Fitting a helical minibinder to a bacterial HRDC domain

This site posed a mixed chemical problem. A largely nonpolar patch of proline, valine and tyrosine lay beside arginines, a lysine and an aspartate, so a binder had to cover a greasy surface while accommodating the charges around it. The target was an HRDC domain-containing protein from bacteria, possibly just one domain of it. Every structure and binding outcome here was computed, and none was measured.

Target sequence: MLSGTGSSGHAPKASSRASAPEAVLDAAALALFERLRAHRMQVASREGVPPYVVASDRSLRDLALLRPRNRDQLLLAHGIGPAKADKYGAGLLEVIAAAG

Starting binder, 94 residues: SRRIRRRLRRLKRQFLALRRAIKREGLDTPLARKHLRAMTKWIARAERSRDVDEMEDIADALEEGVRALRYLLRRHRAGLGVEGVENAADYAAA

Predicted complex (target, then binder):
């Protein structure tokens, strides 16, 4: 039923969308994603840059799913390297912790 | 790696076409200029990069920037004012 061969074993729908930007988020993850986007907008406005310079939607969706609690876990998220973690990481972690 | 370079080339072509349209059609707002500057810097960074993960991050950002510029251009073509557009474009781009 779930997996199989032929037309279903590698169905591109669910498995290819698990961490993709268009992936369906449950209600809690969607709420966190929206909070992360609002935070990103505030940071971007203060810095005078477009939001995607701070973090892409793909990164924020991944954060909403992973819910990192520290820098090491934050670095596991898509698009979050050391420089971005150093510059934006504390704010992102605060938003995630508050959603608790 | 050849896939990410092809993706980046496509995004650069899309950006350059949008930039030409923006200039030709007279869309000159602080928000449009902000996106044009950011996109130009990111494209240059990607062309210098040898780090596939960095190139993938930049590609994701460029896609969001292309969507933002398309949105701004659509509003401009529809005769909609620029008041309030700044925030809406950021939300639409994200």
């Amino acid at each position: 039923m779930l997996s199989g061969t032929g037309s279903s074993g590698h169905a591109p729908k669910a498995s290819s969308r698990a961490s993709a930007p268009e992936a369906v988020l449950d209600a809690a993850a969607l709420a966190l994603f929206e909070r992360l986007r609002a935070h990103r907008m505030q940071v971007a406005s203060r810095e005078g840059v477009p939001p995607y310079v701070v973090a892409s939607d793909r990164s924020l969706r991944d954060l909403a799913l992973l819910r990192p609690r520290n820098r090491d876990q934050l670095l596991l998220a898509h698009g979050i390297g050391p420089a971005k973690a150093d510059k934006y990481g504390a704010g992102l972690l605060e938003v995630i912790a508050a959603a608790g | 790696s050849r896939r990410i370079r092809r993706r980046l080339r496509r995004l650069k072509r899309q950006f350059l076409a949008l930039r030409r349209a923006i200039k030709r059609e007279g869309l000159d707002t602080p928000l449009a200029r902000k996106h044009l500057r950011a996109m130009t810097k990111w494209i240059a960074r990607a062309e210098r990069s040898r780090d596939v993960d960095e190139m993938e991050d930049i590609a994701d950002a460029l896609e969001e920037g292309v969507r933002a510029l398309r949105y701004l251009l659509r509003r401009h073509r529809a005769g909609l004012g620029v008041e309030g557009v700044e925030n809406a474009a950021d939300y639409a781009a994200a």

In the starting model, the binder's second helix lay against target residues Gly48 to Val53, while its third helix reached Tyr52 and the polar surface nearby. Each candidate was made from the best design so far, the parent sequence, and compared with it.

D57N with G65L ranked lower than the parent sequence. In the third helix, binder Asp57 had rested on target Gly79, whereas the neutral asparagine met Ser56 in a different binding pose. Binder Gly65 had grazed target Tyr52, but leucine found no lasting contact. Either the lost charge or the added bulk could have moved the binder.

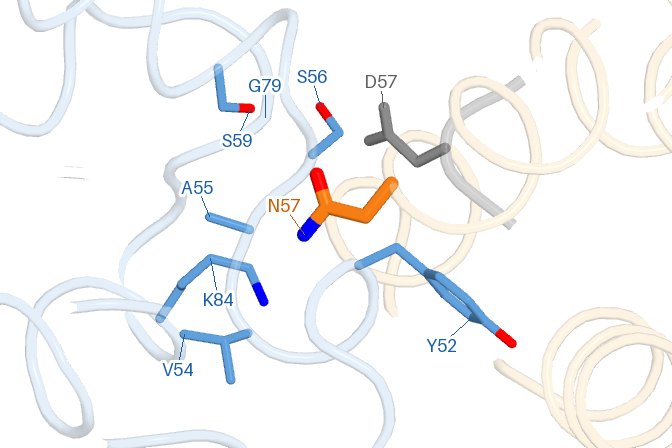
D57N near target Tyr52, Ser56, Gly79 and Lys84, with the old side chain in gray, the new one in orange and target residues in blue. These views use one predicted model apiece and draw its polar contacts as dashes; the discussion ignores those that don't recur across predictions.

V85A with N87E was predicted to bind more tightly. Both edits sat in the fourth helix, where neither original residue had held a steady contact. Ala85 still had none, and Glu87 only brushed target Met41. Their neighbors gained more: binder Glu86 settled on Met41, and binder Asp90 formed a salt bridge with target Arg40 and a backbone hydrogen bond with Arg37. The pair may have helped this acidic stretch approach the arginines, and both edits were kept.

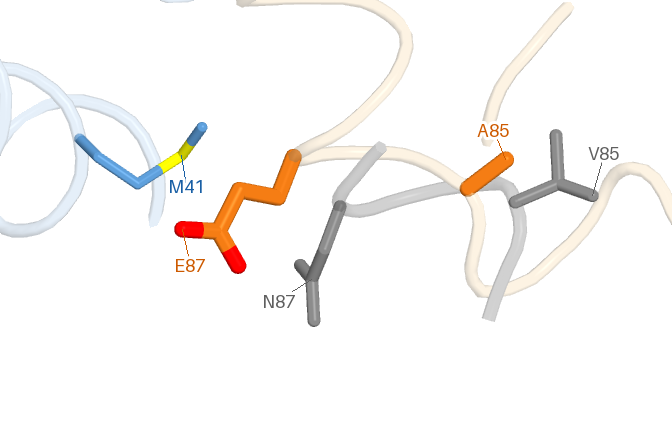
N87E and V85A, shown with target Met41.

K34N with M39Y ranked far lower. In the parent's second helix, Lys34 had lain along target Gly48, Val49 and Pro50, and Met39 against Tyr52. The candidate had no reliable pose. Asparagine lacks lysine's long hydrocarbon stem and tyrosine is bulkier than methionine, so either could have spoiled the fit.

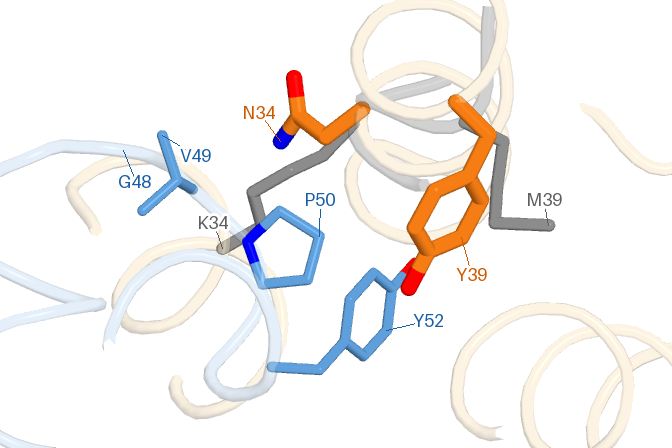
K34N and M39Y laid onto the parent's pose, with target Gly48, Val49, Pro50 and Tyr52.

Predicted binding was much weaker with E64Y and D90E, and the binder could not be placed with confidence. Binder Glu64 had formed a salt bridge with target Arg40, packed against Tyr52, Ser56 and Asp57, and hydrogen bonded to the backbone of that aspartate despite their like charges. Binder Asp90 had paired with target Arg37 and Arg40 and touched Met41 and Pro51. Removing one carboxylate and extending the other probably disturbed the arrangement around Arg40.

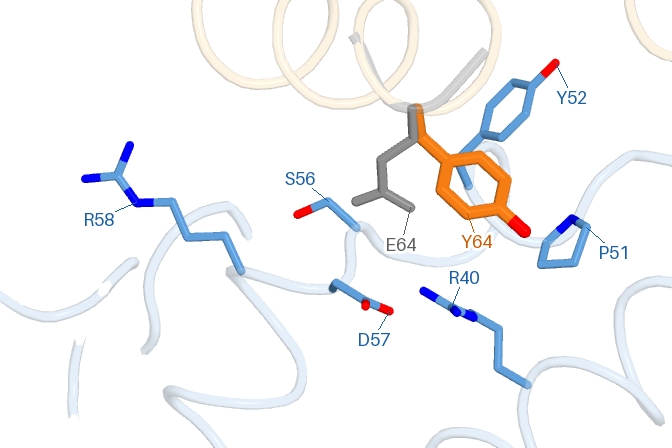
E64Y laid onto the parent's pose, among target Arg40, Tyr52, Ser56 and Asp57.

A38R with D60F also ranked far lower, with no dependable pose. Binder Ala38 had sat against target Pro50, where arginine may have been too large. Binder Asp60 had made a salt bridge with target Arg58 and a hydrogen bond with His78, neither of which a phenyl ring can supply.

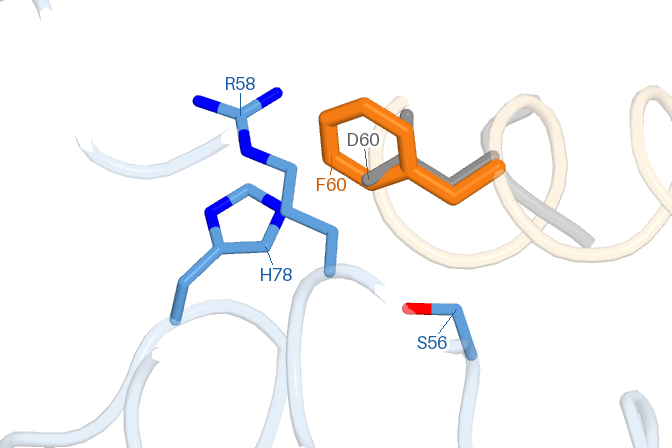
D60F laid onto the parent's pose, beside target Ser56, Arg58 and His78.

The K34H and D60S candidate was predicted to bind far more weakly, and its placement was uncertain. Histidine replaced the flexible binder lysine along target Gly48 to Pro50 with a shorter ring. Serine can hydrogen bond, but lacks the charge with which binder Asp60 had paired with target Arg58. Either loss might have mattered.

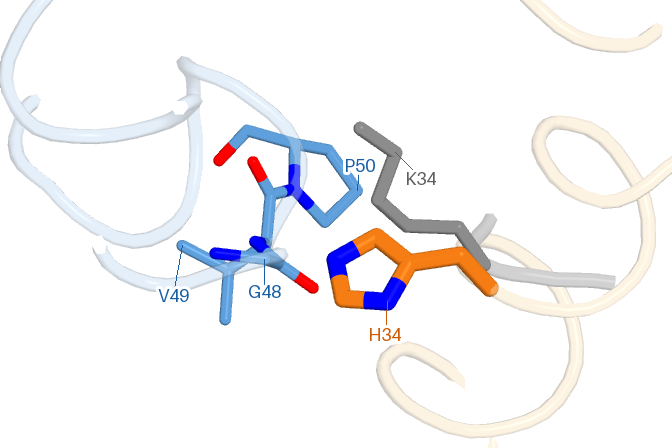
K34H laid onto the parent's pose, next to target Gly48, Val49 and Pro50.

D28N with A61M ranked higher and became the parent sequence. Binder position 28, in a loop, had no steady target contact before or after. In the third helix, methionine packed on target Tyr52 as alanine had. A longer, flexible nonpolar chain could cover the ring more fully, a plausible explanation, although the loop edit may also have contributed.

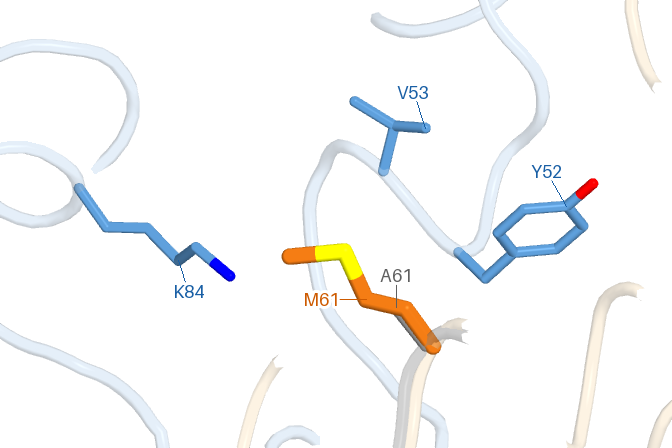
A61M with target Tyr52, Val53 and Lys84.

With D53W and G65Q, the ranking fell a long way and no trustworthy pose emerged. Binder Asp53 had made no lasting target contact and Gly65 had only skimmed target Tyr52, so lost contacts explained little. Both edits enlarged the third helix's side chains, and crowding was one possibility.

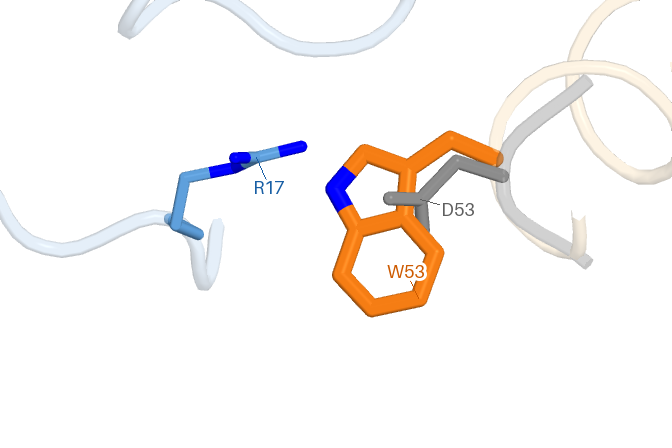
D53W laid onto the parent's pose, with target Arg17.

D57Q with E64R was predicted to bind much more weakly, again without a reliable pose. In this parent, binder Asp57 had a salt bridge with target Lys84 as well as its Gly79 contact. Glutamine removed that charge, while arginine put a positive charge where binder Glu64 had paired with target Arg40. Both changes seemed poorly suited to these basic partners.

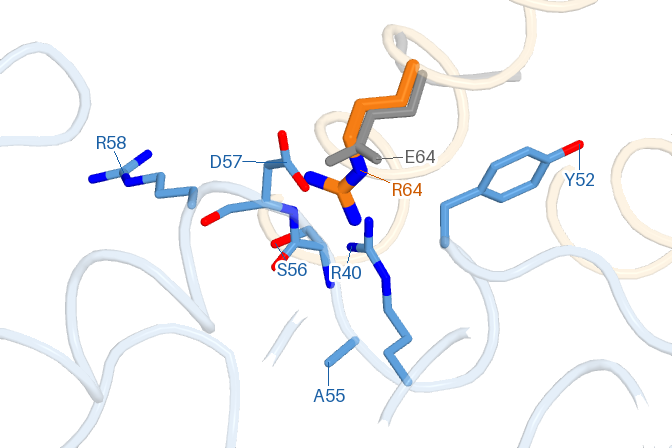
E64R laid onto the parent's pose, near target Arg40, Tyr52, Asp57 and Arg58.

E64K with Y91V ranked far lower. Of the glutamate's partners, binder Lys64 retained only target Tyr52, and Val91 lost the contact tyrosine had made with target Arg37. The pose shifted: binder Met61 reached target Val53, but Met39 left Tyr52, and Asp60 lost Arg58 and His78. Lysine might have been expected to suit target Asp57, yet no such pairing appeared.

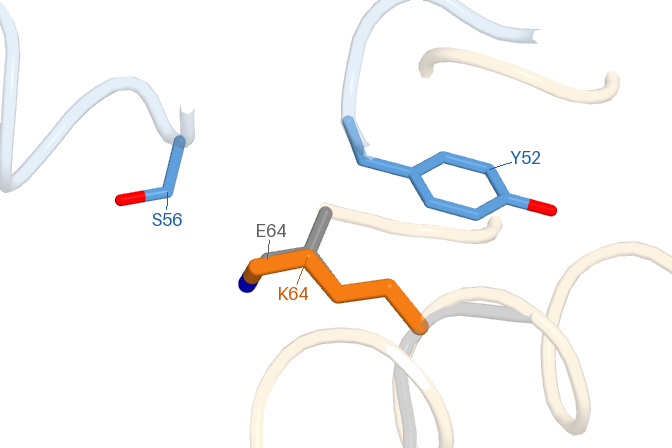
E64K with target Tyr52 and Ser56, the old binder laid onto the new pose.

For M61L with E64D, predicted binding was far weaker. Binder Leu61 added target Val53 to the Tyr52 contact, but Asp64 kept only Tyr52, losing the salt bridge and backbone hydrogen bond. As the pose shifted, binder Met39 left Tyr52 and binder Asp57 left Gly79 and Lys84. Aspartate is one methylene shorter than glutamate, which suggested that reach mattered as well as charge, though leucine's role was not isolated.

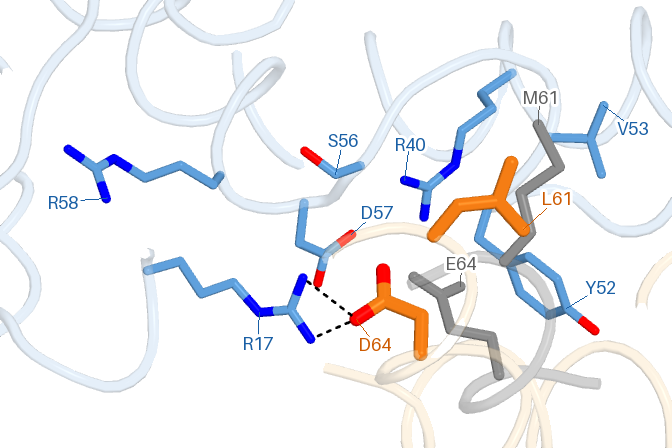
E64D and M61L among target Arg40, Tyr52, Val53, Ser56 and Asp57.

A38G with D57E ranked lower. Binder Glu57 preserved the aspartate's contacts with target Gly79 and Lys84, while Gly38 lost alanine's contact with Pro50. Glycine offers no side chain and tends to destabilize helices, making it the likelier cause.

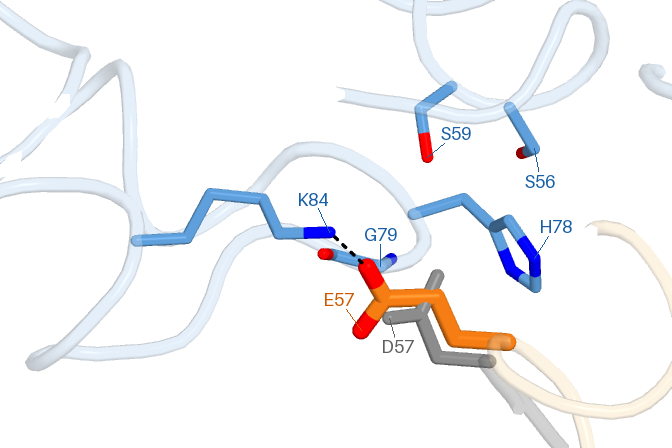
D57E near target Ser56, His78, Gly79 and Lys84.

K34R with E86R was predicted to bind more weakly. Binder Arg34 kept the packing along target Gly48 to Pro50 and added a hydrogen bond to the Gly48 backbone. However, Arg86 lost the glutamate's contact with target Met41, and the pose shifted. A positive charge may have been unwelcome on the helix facing the target's arginines.

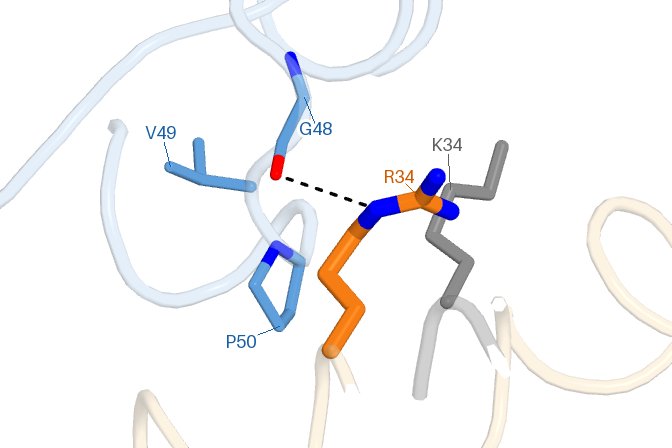
K34R beside target Gly48, Val49 and Pro50.

K34Y with G65E ranked far lower and gave no convincing pose. A rigid ring replaced the binder lysine along target Gly48 to Pro50, and a charged side chain replaced the glycine at the edge of Tyr52. Every enlargement of binder position 65 had accompanied a drop, hinting at limited room, but always alongside another edit.

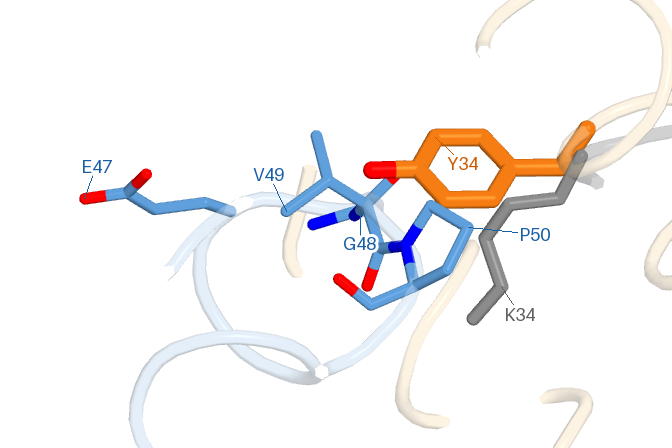
K34Y laid onto the parent's pose, with target Glu47, Gly48, Val49 and Pro50.

Tighter binding was predicted for W42L with V82D, and both edits were carried forward. In the second helix, Trp42 had packed on target Val53. Leucine packed on Tyr52 instead, and binder Met61 gained a contact with Val53. The smaller side chain may have let the two helices fit more closely around this patch. Binder position 82, in a loop, had no steady contact in either form, so its share was unclear.

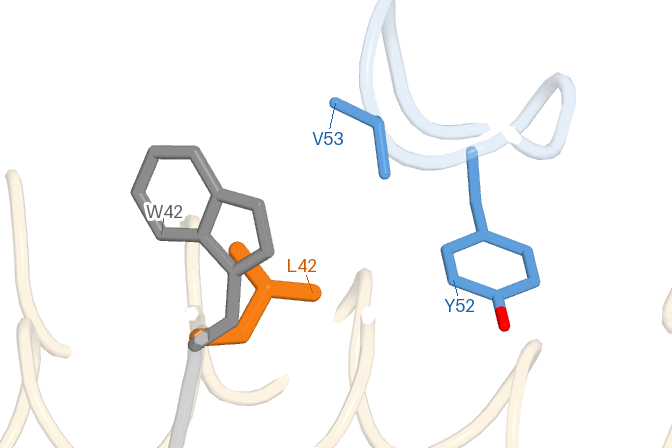
W42L with target Tyr52 and Val53.

K34Y with L42I ranked far below this new parent sequence. Binder Tyr34 kept the contacts with target Gly48 to Pro50 and added a hydrogen bond to the Val49 backbone. Ile42, though, only grazed Tyr52 and Val53, where leucine had packed on Tyr52. Isoleucine's branching close to the backbone may have fitted poorly, but tyrosine had now appeared in two much lower-ranked candidates and could share the blame.

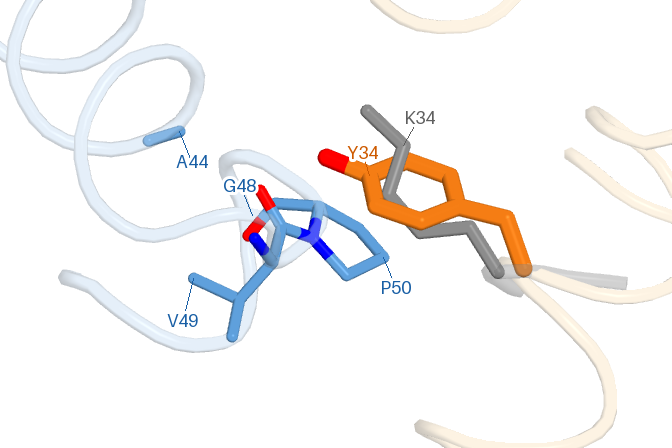
K34Y near target Ala44, Gly48, Val49 and Pro50.

E64F with E87R was predicted to bind far more weakly. Binder Phe64 touched target Tyr52 but lost the glutamate's polar interactions, and Arg87 lost the light contact with Met41. Elsewhere, binder Met39 left Tyr52, Asp60 lost its hydrogen bond to His78, and Glu86 left Met41. Aromatic packing apparently could not make up for these losses.

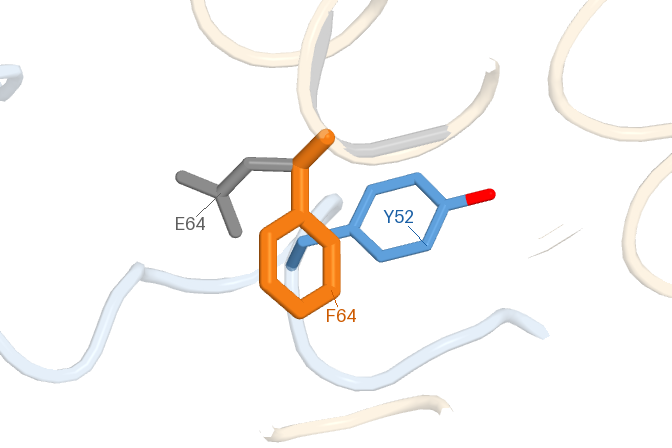
E64F with target Tyr52, the old binder laid onto the new pose.

The best design overall was the W42L and V82D candidate, which also carried D28N, A61M, V85A and N87E. It ranked far above the starting binder and had a confidently predicted interface.

Final sequence: SRRIRRRLRRLKRQFLALRRAIKREGLNTPLARKHLRAMTKLIARAERSRDVDEMEDIADMLEEGVRALRYLLRRHRAGLGDEGAEEAADYAAA

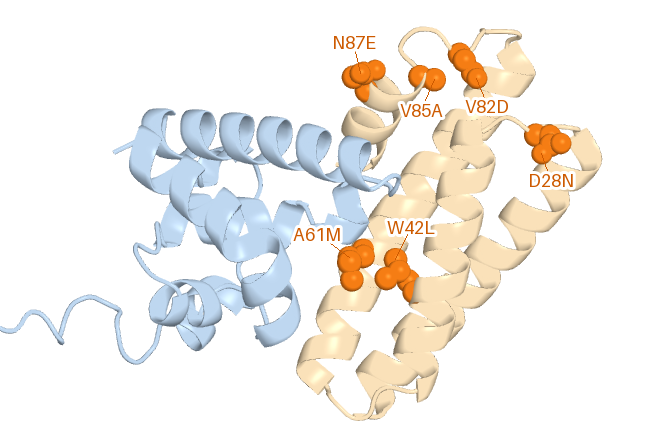
The final complex, with the target in pale blue, the binder in pale orange and side chains that differ from the start as orange spheres.

Taken together, the predictions favored a nonpolar center bordered by acids. Binder Met39, Leu42 and Met61 surrounded target Tyr52, with Met61 also reaching Val53 and His35 hydrogen bonding to the tyrosine. Along target Gly48 to Pro50, they favored a long, flexible lysine at binder position 34 and a small alanine at 38.

At the border, the preferred binder had Glu64 for target Arg40 and the Asp57 backbone, Asp60 for Arg58 and His78, an acid at 57 for Lys84, and Asp90 for Arg37 and Arg40, with Glu86 resting on Met41. Glu64 had the strongest support, since aromatic, basic and shorter acidic replacements all accompanied large drops.

The predictions argued against removing or reversing those charges, enlarging binder Gly65, or putting glycine or arginine at 38 or isoleucine at 42. Because the edits always came in pairs, each of these preferences remained an inference.